# Swapping side chains in a minibinder for 8-oxo-dGTP diphosphatase

The target is an 8-oxo-dGTP diphosphatase from Terriglobia, a type of enzyme that clears oxidized nucleotides.

Target sequence: MKQVVAALLLKEDKILICQRTENQPHPLKWEFPGGKIEPHEEPVAALARELEEELGIRASIGRKVTTIQHNYGANNAVELHFYLVEEYQGELQNRIFRDIRWATRKELPAFDFLEADVAMVNDIASGRLELPVSR

The starting binder, 72 residues long: GWRRMARRVARILGAVNYENSEELLYRARRVLRDLARAYPNDPGARDAVRDLRRLFYDLKNYYDALSGDPGD

A model of the two together, with the target as the first chain:
Amino acid sequence: MKQVVAALLLKEDKILICQRTENQPHPLKWEFPGGKIEPHEEPVAALARELEEELGIRASIGRKVTTIQHNYGANNAVELHFYLVEEYQGELQNRIFRDIRWATRKELPAFDFLEADVAMVNDIASGRLELPVSR
Amino acid sequence: GWRRMARRVARILGAVNYENSEELLYRARRVLRDLARAYPNDPGARDAVRDLRRLFYDLKNYYDALSGDPGD
């Protein structure tokens, strides 16, 4: 099962969401920034690396919020580890996505998210999954 | 300097095929990461990193699609 880390990156009452490009698998879907853990890499280090590569920021990785398992098909099961990110240094840059947006929690269900993320997105929007208000 | 590292990334990416894509894309990503960190303020290196990163993701997306991988 592939191991993926992703960030719930918070700024005030908003969370960063990212849109896949046309040439990616599941094109144009919305997701949270992150990626696969590399061999011999710790999850927190993997997420910090992905945020730097994708967004140009040096993020402080917080606690794990939740873990989701999703099966895209017989050979494509993933385990997604979501971490809270409330602070970062550097200027946020869109290096690889079609679009990035700061969205309120209630706005999230209006975006066409990856199937794996939909249940969590709804839980965030409803308040069943509580997230802090970042500075 | 940064040109040697950029040429190394380009050579690795140029050798990617169906049989070696996972290994070579992983290697290329590591060298590209080292290049970006070593020369963060050099305009030439920044341009090279941007261009090589684009090529890297084009190849990764292509081979992910061929294998049925959901991508990152």

The target's site spans a charged helix (R49, E50, E53), strands bearing K2, R20 and K36, and loops including Q24, P25, E38 and I96. The binder meets it with its second and third helices and its tail. All structures and binding outcomes here come from computer prediction, not measurement.

Each round swaps binder residues in the parent sequence, the best design so far, and is judged against it.

## Round 1: R29P+Y57F+D69E

The short version for R29P+Y57F+D69E: much weaker predicted binding. In the parent, binder R29 forms salt bridges with target E50 and E53, Y57 rests on target I96, and D69 pairs with target K2 and K36. The variant finds no reliable placement. Proline removes a charge and can disrupt helix 2, making it a plausible but unproven culprit.

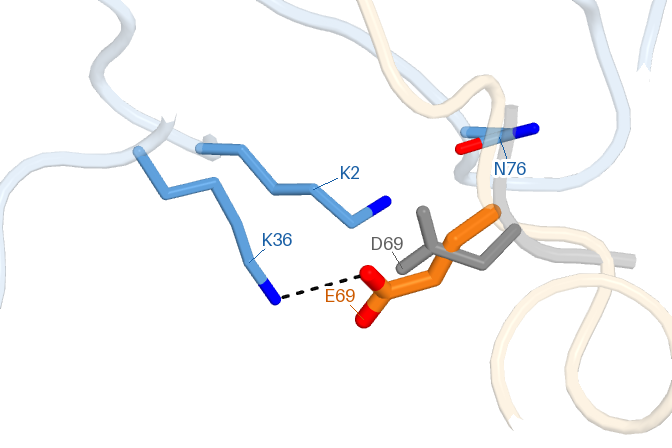
D69E near target K2, K36 and N76, with the old side chain gray, the new one orange and target residues blue. The close-ups each come from a single predicted structure, whose polar contacts are dashed; the text counts only contacts that most of the models share.

## Round 2: R33P

In silico, the R33P variant's affinity declines. Binder R33, on helix 2, bridges to target E38 and E53 and lies against R49; proline only grazes E53. Lost charge pairing and a strained helix probably both contribute.

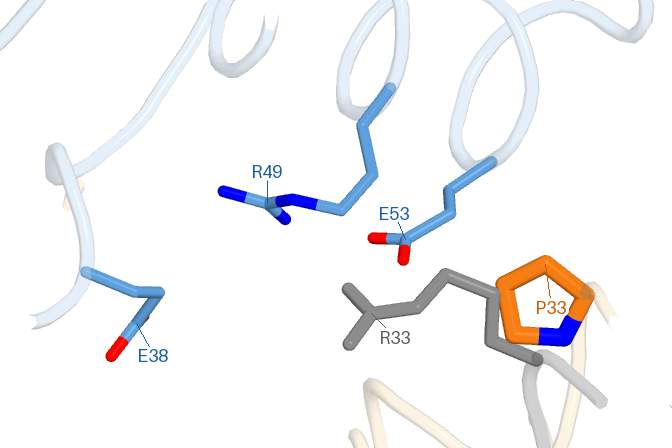
R33P beside target E38, R49 and E53.

## Round 3: A65V

Introducing A65V greatly increases predicted affinity. Alanine at this helix 3 position makes no lasting contact, whereas valine reaches target P25. Its extra methyl groups likely bury some of the proline's nonpolar ring. This variant becomes the parent sequence.

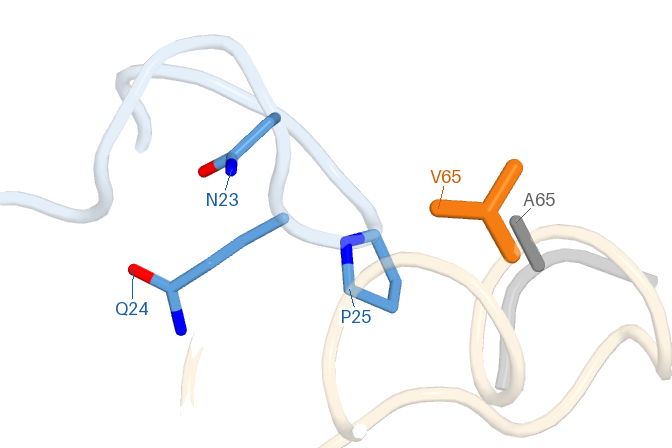
A65V with target N23, Q24 and P25.

## Round 4: R29K+Y57W+D69Q

The binder with R29K+Y57W+D69Q is expected to bind far less tightly. Lysine keeps the bridges to target E50 and E53, and tryptophan still touches I96. Glutamine, however, trades the bridges to target K2 and K36 for a hydrogen bond to K2, and binder D72 leaves target G35. A looser tail may explain the drop.

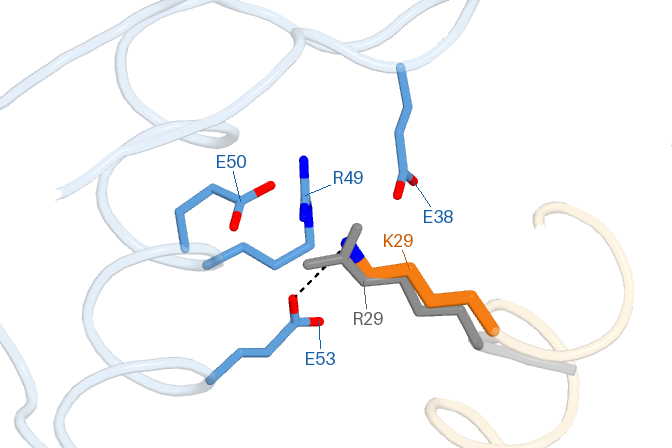
R29K among target E38, R49, E50 and E53.

## Round 5: R29H

With R29H, modelled binding appears sharply diminished. Histidine hydrogen-bonds to target E53 but gives up arginine's bridges to E50 and E53. Being shorter and mostly neutral, it probably suits these acids less well in this parent. A new bridge from binder R53 to target E52 does not make up the difference.

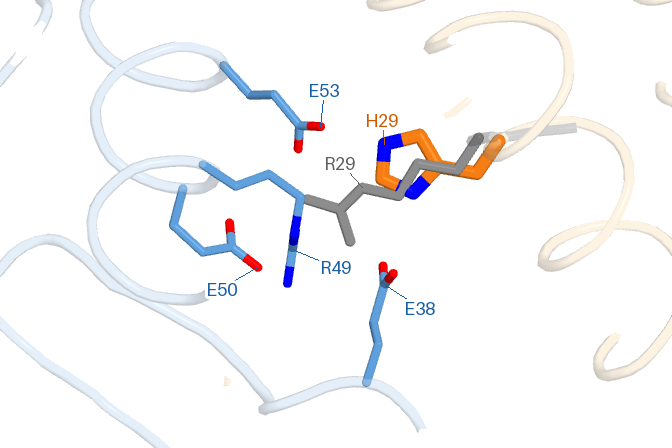
R29H facing target E38, R49, E50 and E53.

## Round 6: Y26A+R33P+R53M

The short version for Y26A+R33P+R53M: a large predicted loss. The variant has no dependable binding position. Methionine removes a possible repulsion between binder R53 and target R95, but alanine strips away the ring lying on target E38 and P39, and R33P is already unfavorable alone.

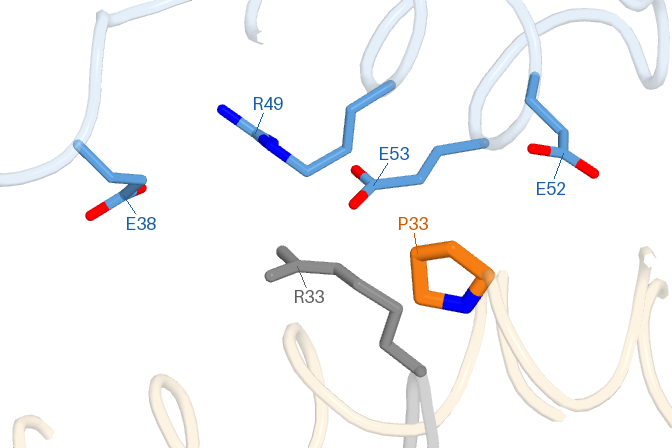
R33P with target E38, R49, E52 and E53.

## Round 7: R53E+D69L+D72H

In silico, the R53E+D69L+D72H variant's affinity falls steeply, and its placement is uncertain. Glutamate could in principle complement target R95, but leucine cannot replace the charge pairing of binder D69 with target K2 and K36. Histidine also replaces the aspartate against target G35. These effects cannot be separated.

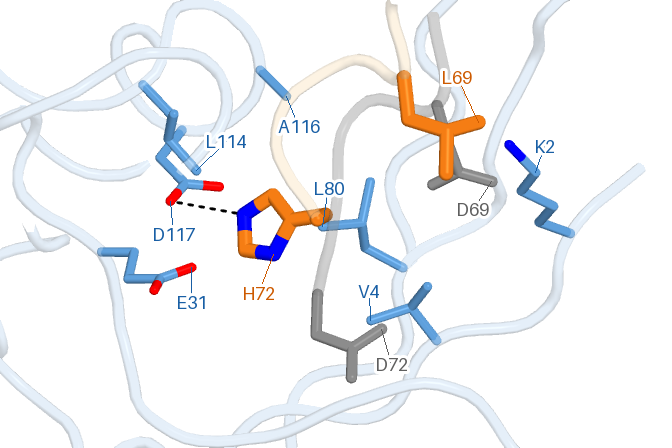
D72H and D69L amid target K2, V4, E31, L80 and L114.

## Round 8: R29H+V31A+D72Y

Introducing R29H+V31A+D72Y raises predicted affinity. Binder D72 touches target G35 and sits near the like-charged E50. Tyrosine instead nestles among target V4, K36, V78, L80, L114 and the target's own Y72, to which it also hydrogen-bonds. Binder R30 gains a bridge to target E38, and G71 a backbone hydrogen bond to target R20.

H29 again bonds to target E53, and position 31 makes no lasting contact either way. Since R29H alone is unfavorable, filling this largely nonpolar pocket is a reasonable explanation, though D72Y is not tested alone. All three swaps carry forward.

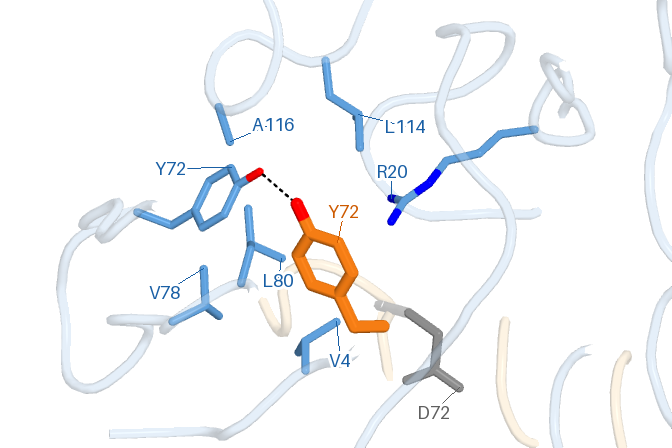
D72Y among target V4, R20, Y72, V78, L80 and L114.

## Round 9: R11E+R30I+N61Y

The binder with R11E+R30I+N61Y is expected to bind more tightly. Position 11, on helix 1, stays off the interface, and isoleucine gives up the bridge to target E38. Tyrosine lies against target N23 and Q24 as asparagine does, while binder D58 gains a hydrogen bond to N23. The ring may cover this loop better, but the contacts do not single out a cause. This is the new parent sequence.

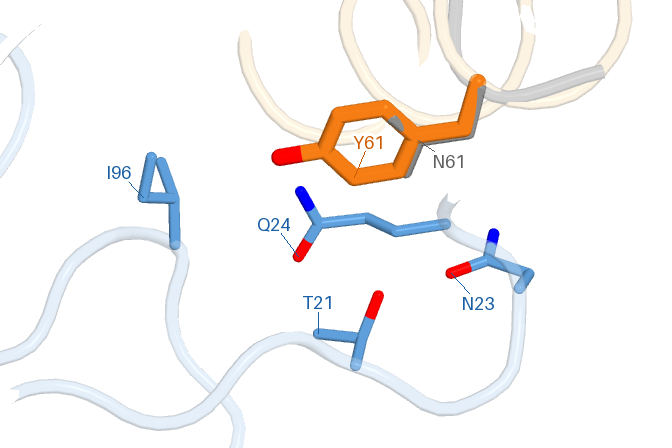
N61Y near target T21, N23, Q24 and I96.

## Round 10: V65F+G68H+G71Q

With V65F+G68H+G71Q, modelled binding is greatly diminished, and no convincing complex forms. Phenylalanine may be too bulky for valine's spot on target P25. The binder's glycines make backbone hydrogen bonds to target N76 and R20, and added side chains could hinder the tail shape those bonds need.

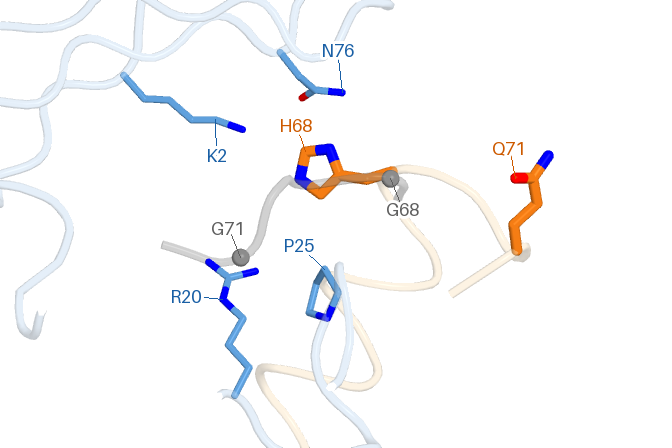
G71Q and G68H laid onto the earlier design's pose, with target K2, R20, P25 and N76.

## Round 11: E11R+Y57D+V65A

The short version for E11R+Y57D+V65A: likely far worse binding, with no trustworthy placement. E11R restores a residue away from the interface. V65A undoes the favorable contact with target P25, and Y57D replaces the ring on target I96 with a small acid, a poor partner for a hydrocarbon side chain.

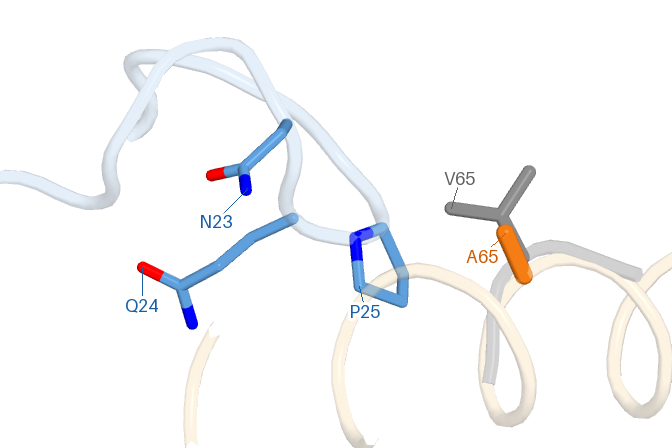
V65A laid onto the earlier design's pose, with target N23, Q24 and P25.

## Round 12: H29N+D58Q+Y72M

In silico, the H29N+D58Q+Y72M variant's affinity drops sharply. Asparagine loses the hydrogen bond to target E53 and merely brushes E38, while glutamine loses the one to target N23. Methionine retains target V4 and K36 but not the rest of the pocket. The interface thins in separate places, so the blame may be shared.

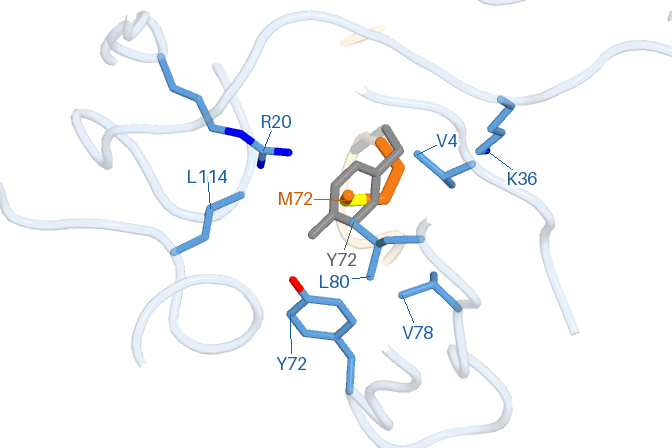
Y72M with target V4, K36, Y72, V78, L80 and L114.

## Round 13: D58Y+D64E+P70G

Introducing D58Y+D64E+P70G greatly reduces predicted affinity. Tyrosine abandons target N23, and glutamate scarcely meets P25, where aspartate sits snugly. Glycine keeps the backbone bond to target R20 but loses proline's packing against target Y72 and N76. Binder G68 and Y72 also lose their hydrogen bonds, suggesting that proline's rigidity helps organize the tail.

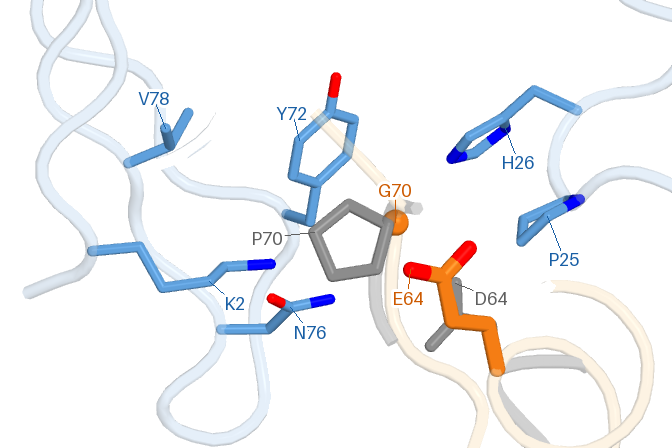
P70G and D64E near target P25, H26, Y72, N76 and V78.

## Round 14: R33Q+Y61M+D64A

The binder with R33Q+Y61M+D64A is expected to bind far more weakly, and its position is unresolved. Neutral glutamine cannot form salt bridges with target E38 and E53. The other swaps shrink side chains covering target N23, Q24 and P25, so both helices may lose their grip.

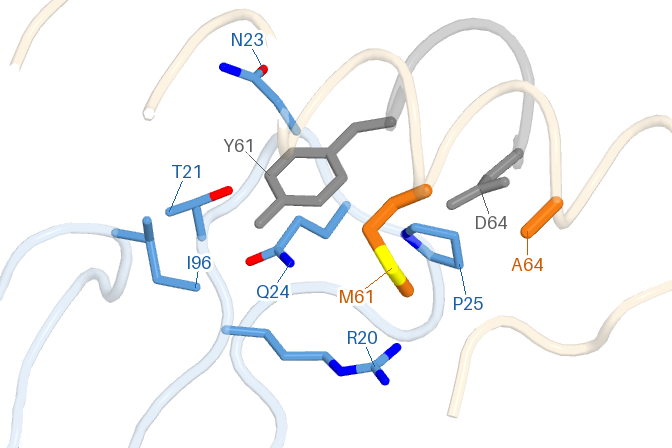
Y61M and D64A by target R20, T21, N23, Q24 and P25.

## Round 15: Y72L

With Y72L, modelled binding appears severely diminished, and no reliable complex emerges. Leucine is nonpolar but lacks tyrosine's reach, flat ring and hydroxyl. This lone swap suggests that hydrophobicity is not enough for the pocket, though it cannot distinguish lost packing from the lost hydrogen bond to target Y72.

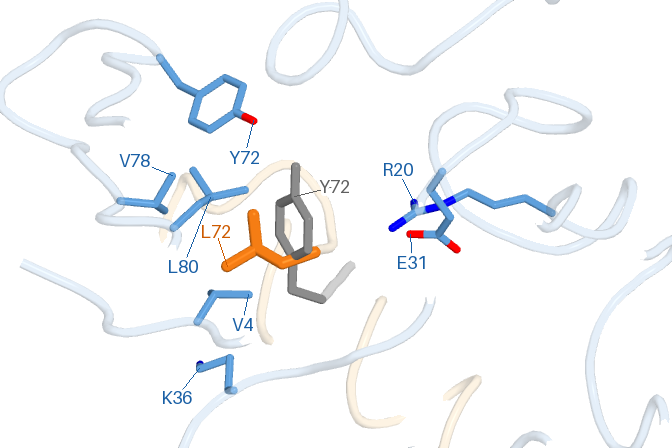
Y72L among target V4, K36, Y72, V78 and L80.

## Round 16: Y61E+V65I+P70S

The short version for Y61E+V65I+P70S: much poorer predicted binding, without a settled placement. Glutamate removes the ring on target N23 and Q24, isoleucine adds bulk at target P25, and serine frees the tail beside target Y72 and N76. Any of these could contribute.

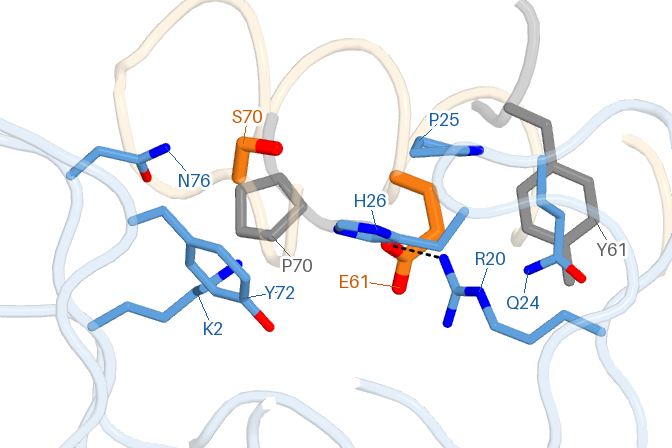
P70S and Y61E with target R20, Q24, P25, Y72 and N76.

## What this target wants from a binder

The best design comes from round 9 and carries R11E+R29H+R30I+V31A+N61Y+A65V+D72Y. It is predicted to bind far better than the start, with a confidently modelled interface.

Final sequence: GWRRMARRVAEILGAVNYENSEELLYRAHIALRDLARAYPNDPGARDAVRDLRRLFYDLKYYYDVLSGDPGY

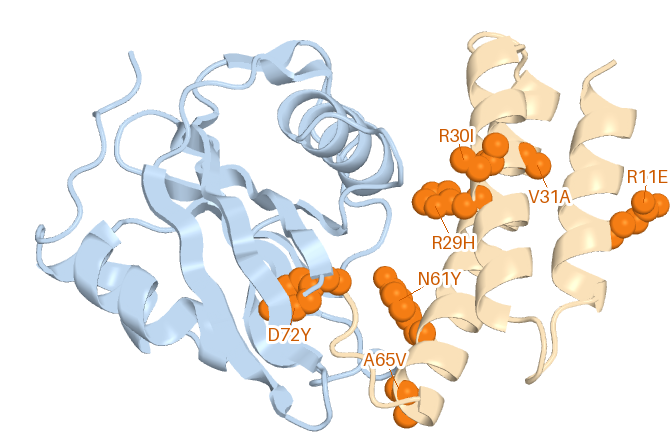
The final complex, with the target pale blue, the binder pale orange and side chains that differ from the start as orange spheres.

The predictions most clearly favor valine over alanine at binder position 65, against target P25, and tyrosine over leucine at 72, in the pocket lined by target V4, Y72, V78, L80 and L114.

On helix 2, they favor keeping R33 for target E38 and E53, and a hydrogen-bond donor at 29 that reaches E53. Arginine beats histidine there in a direct comparison, although the best design carries histidine.

The remaining preferences rest on combined swaps and are less certain. They point to binder tyrosines at 26, 57 and 61, covering target P39, I96 and Q24 respectively, and aspartates at 58 and 64, beside target N23 and P25. In the tail, they favor D69 for target K2 and K36, with G68, P70 and G71 positioning the backbone against target N76 and R20.

The predictions argue against proline in helix 2, neutralizing binder R33 or D69, shrinking the contacting rings, and replacing the tail's interface glycines or proline.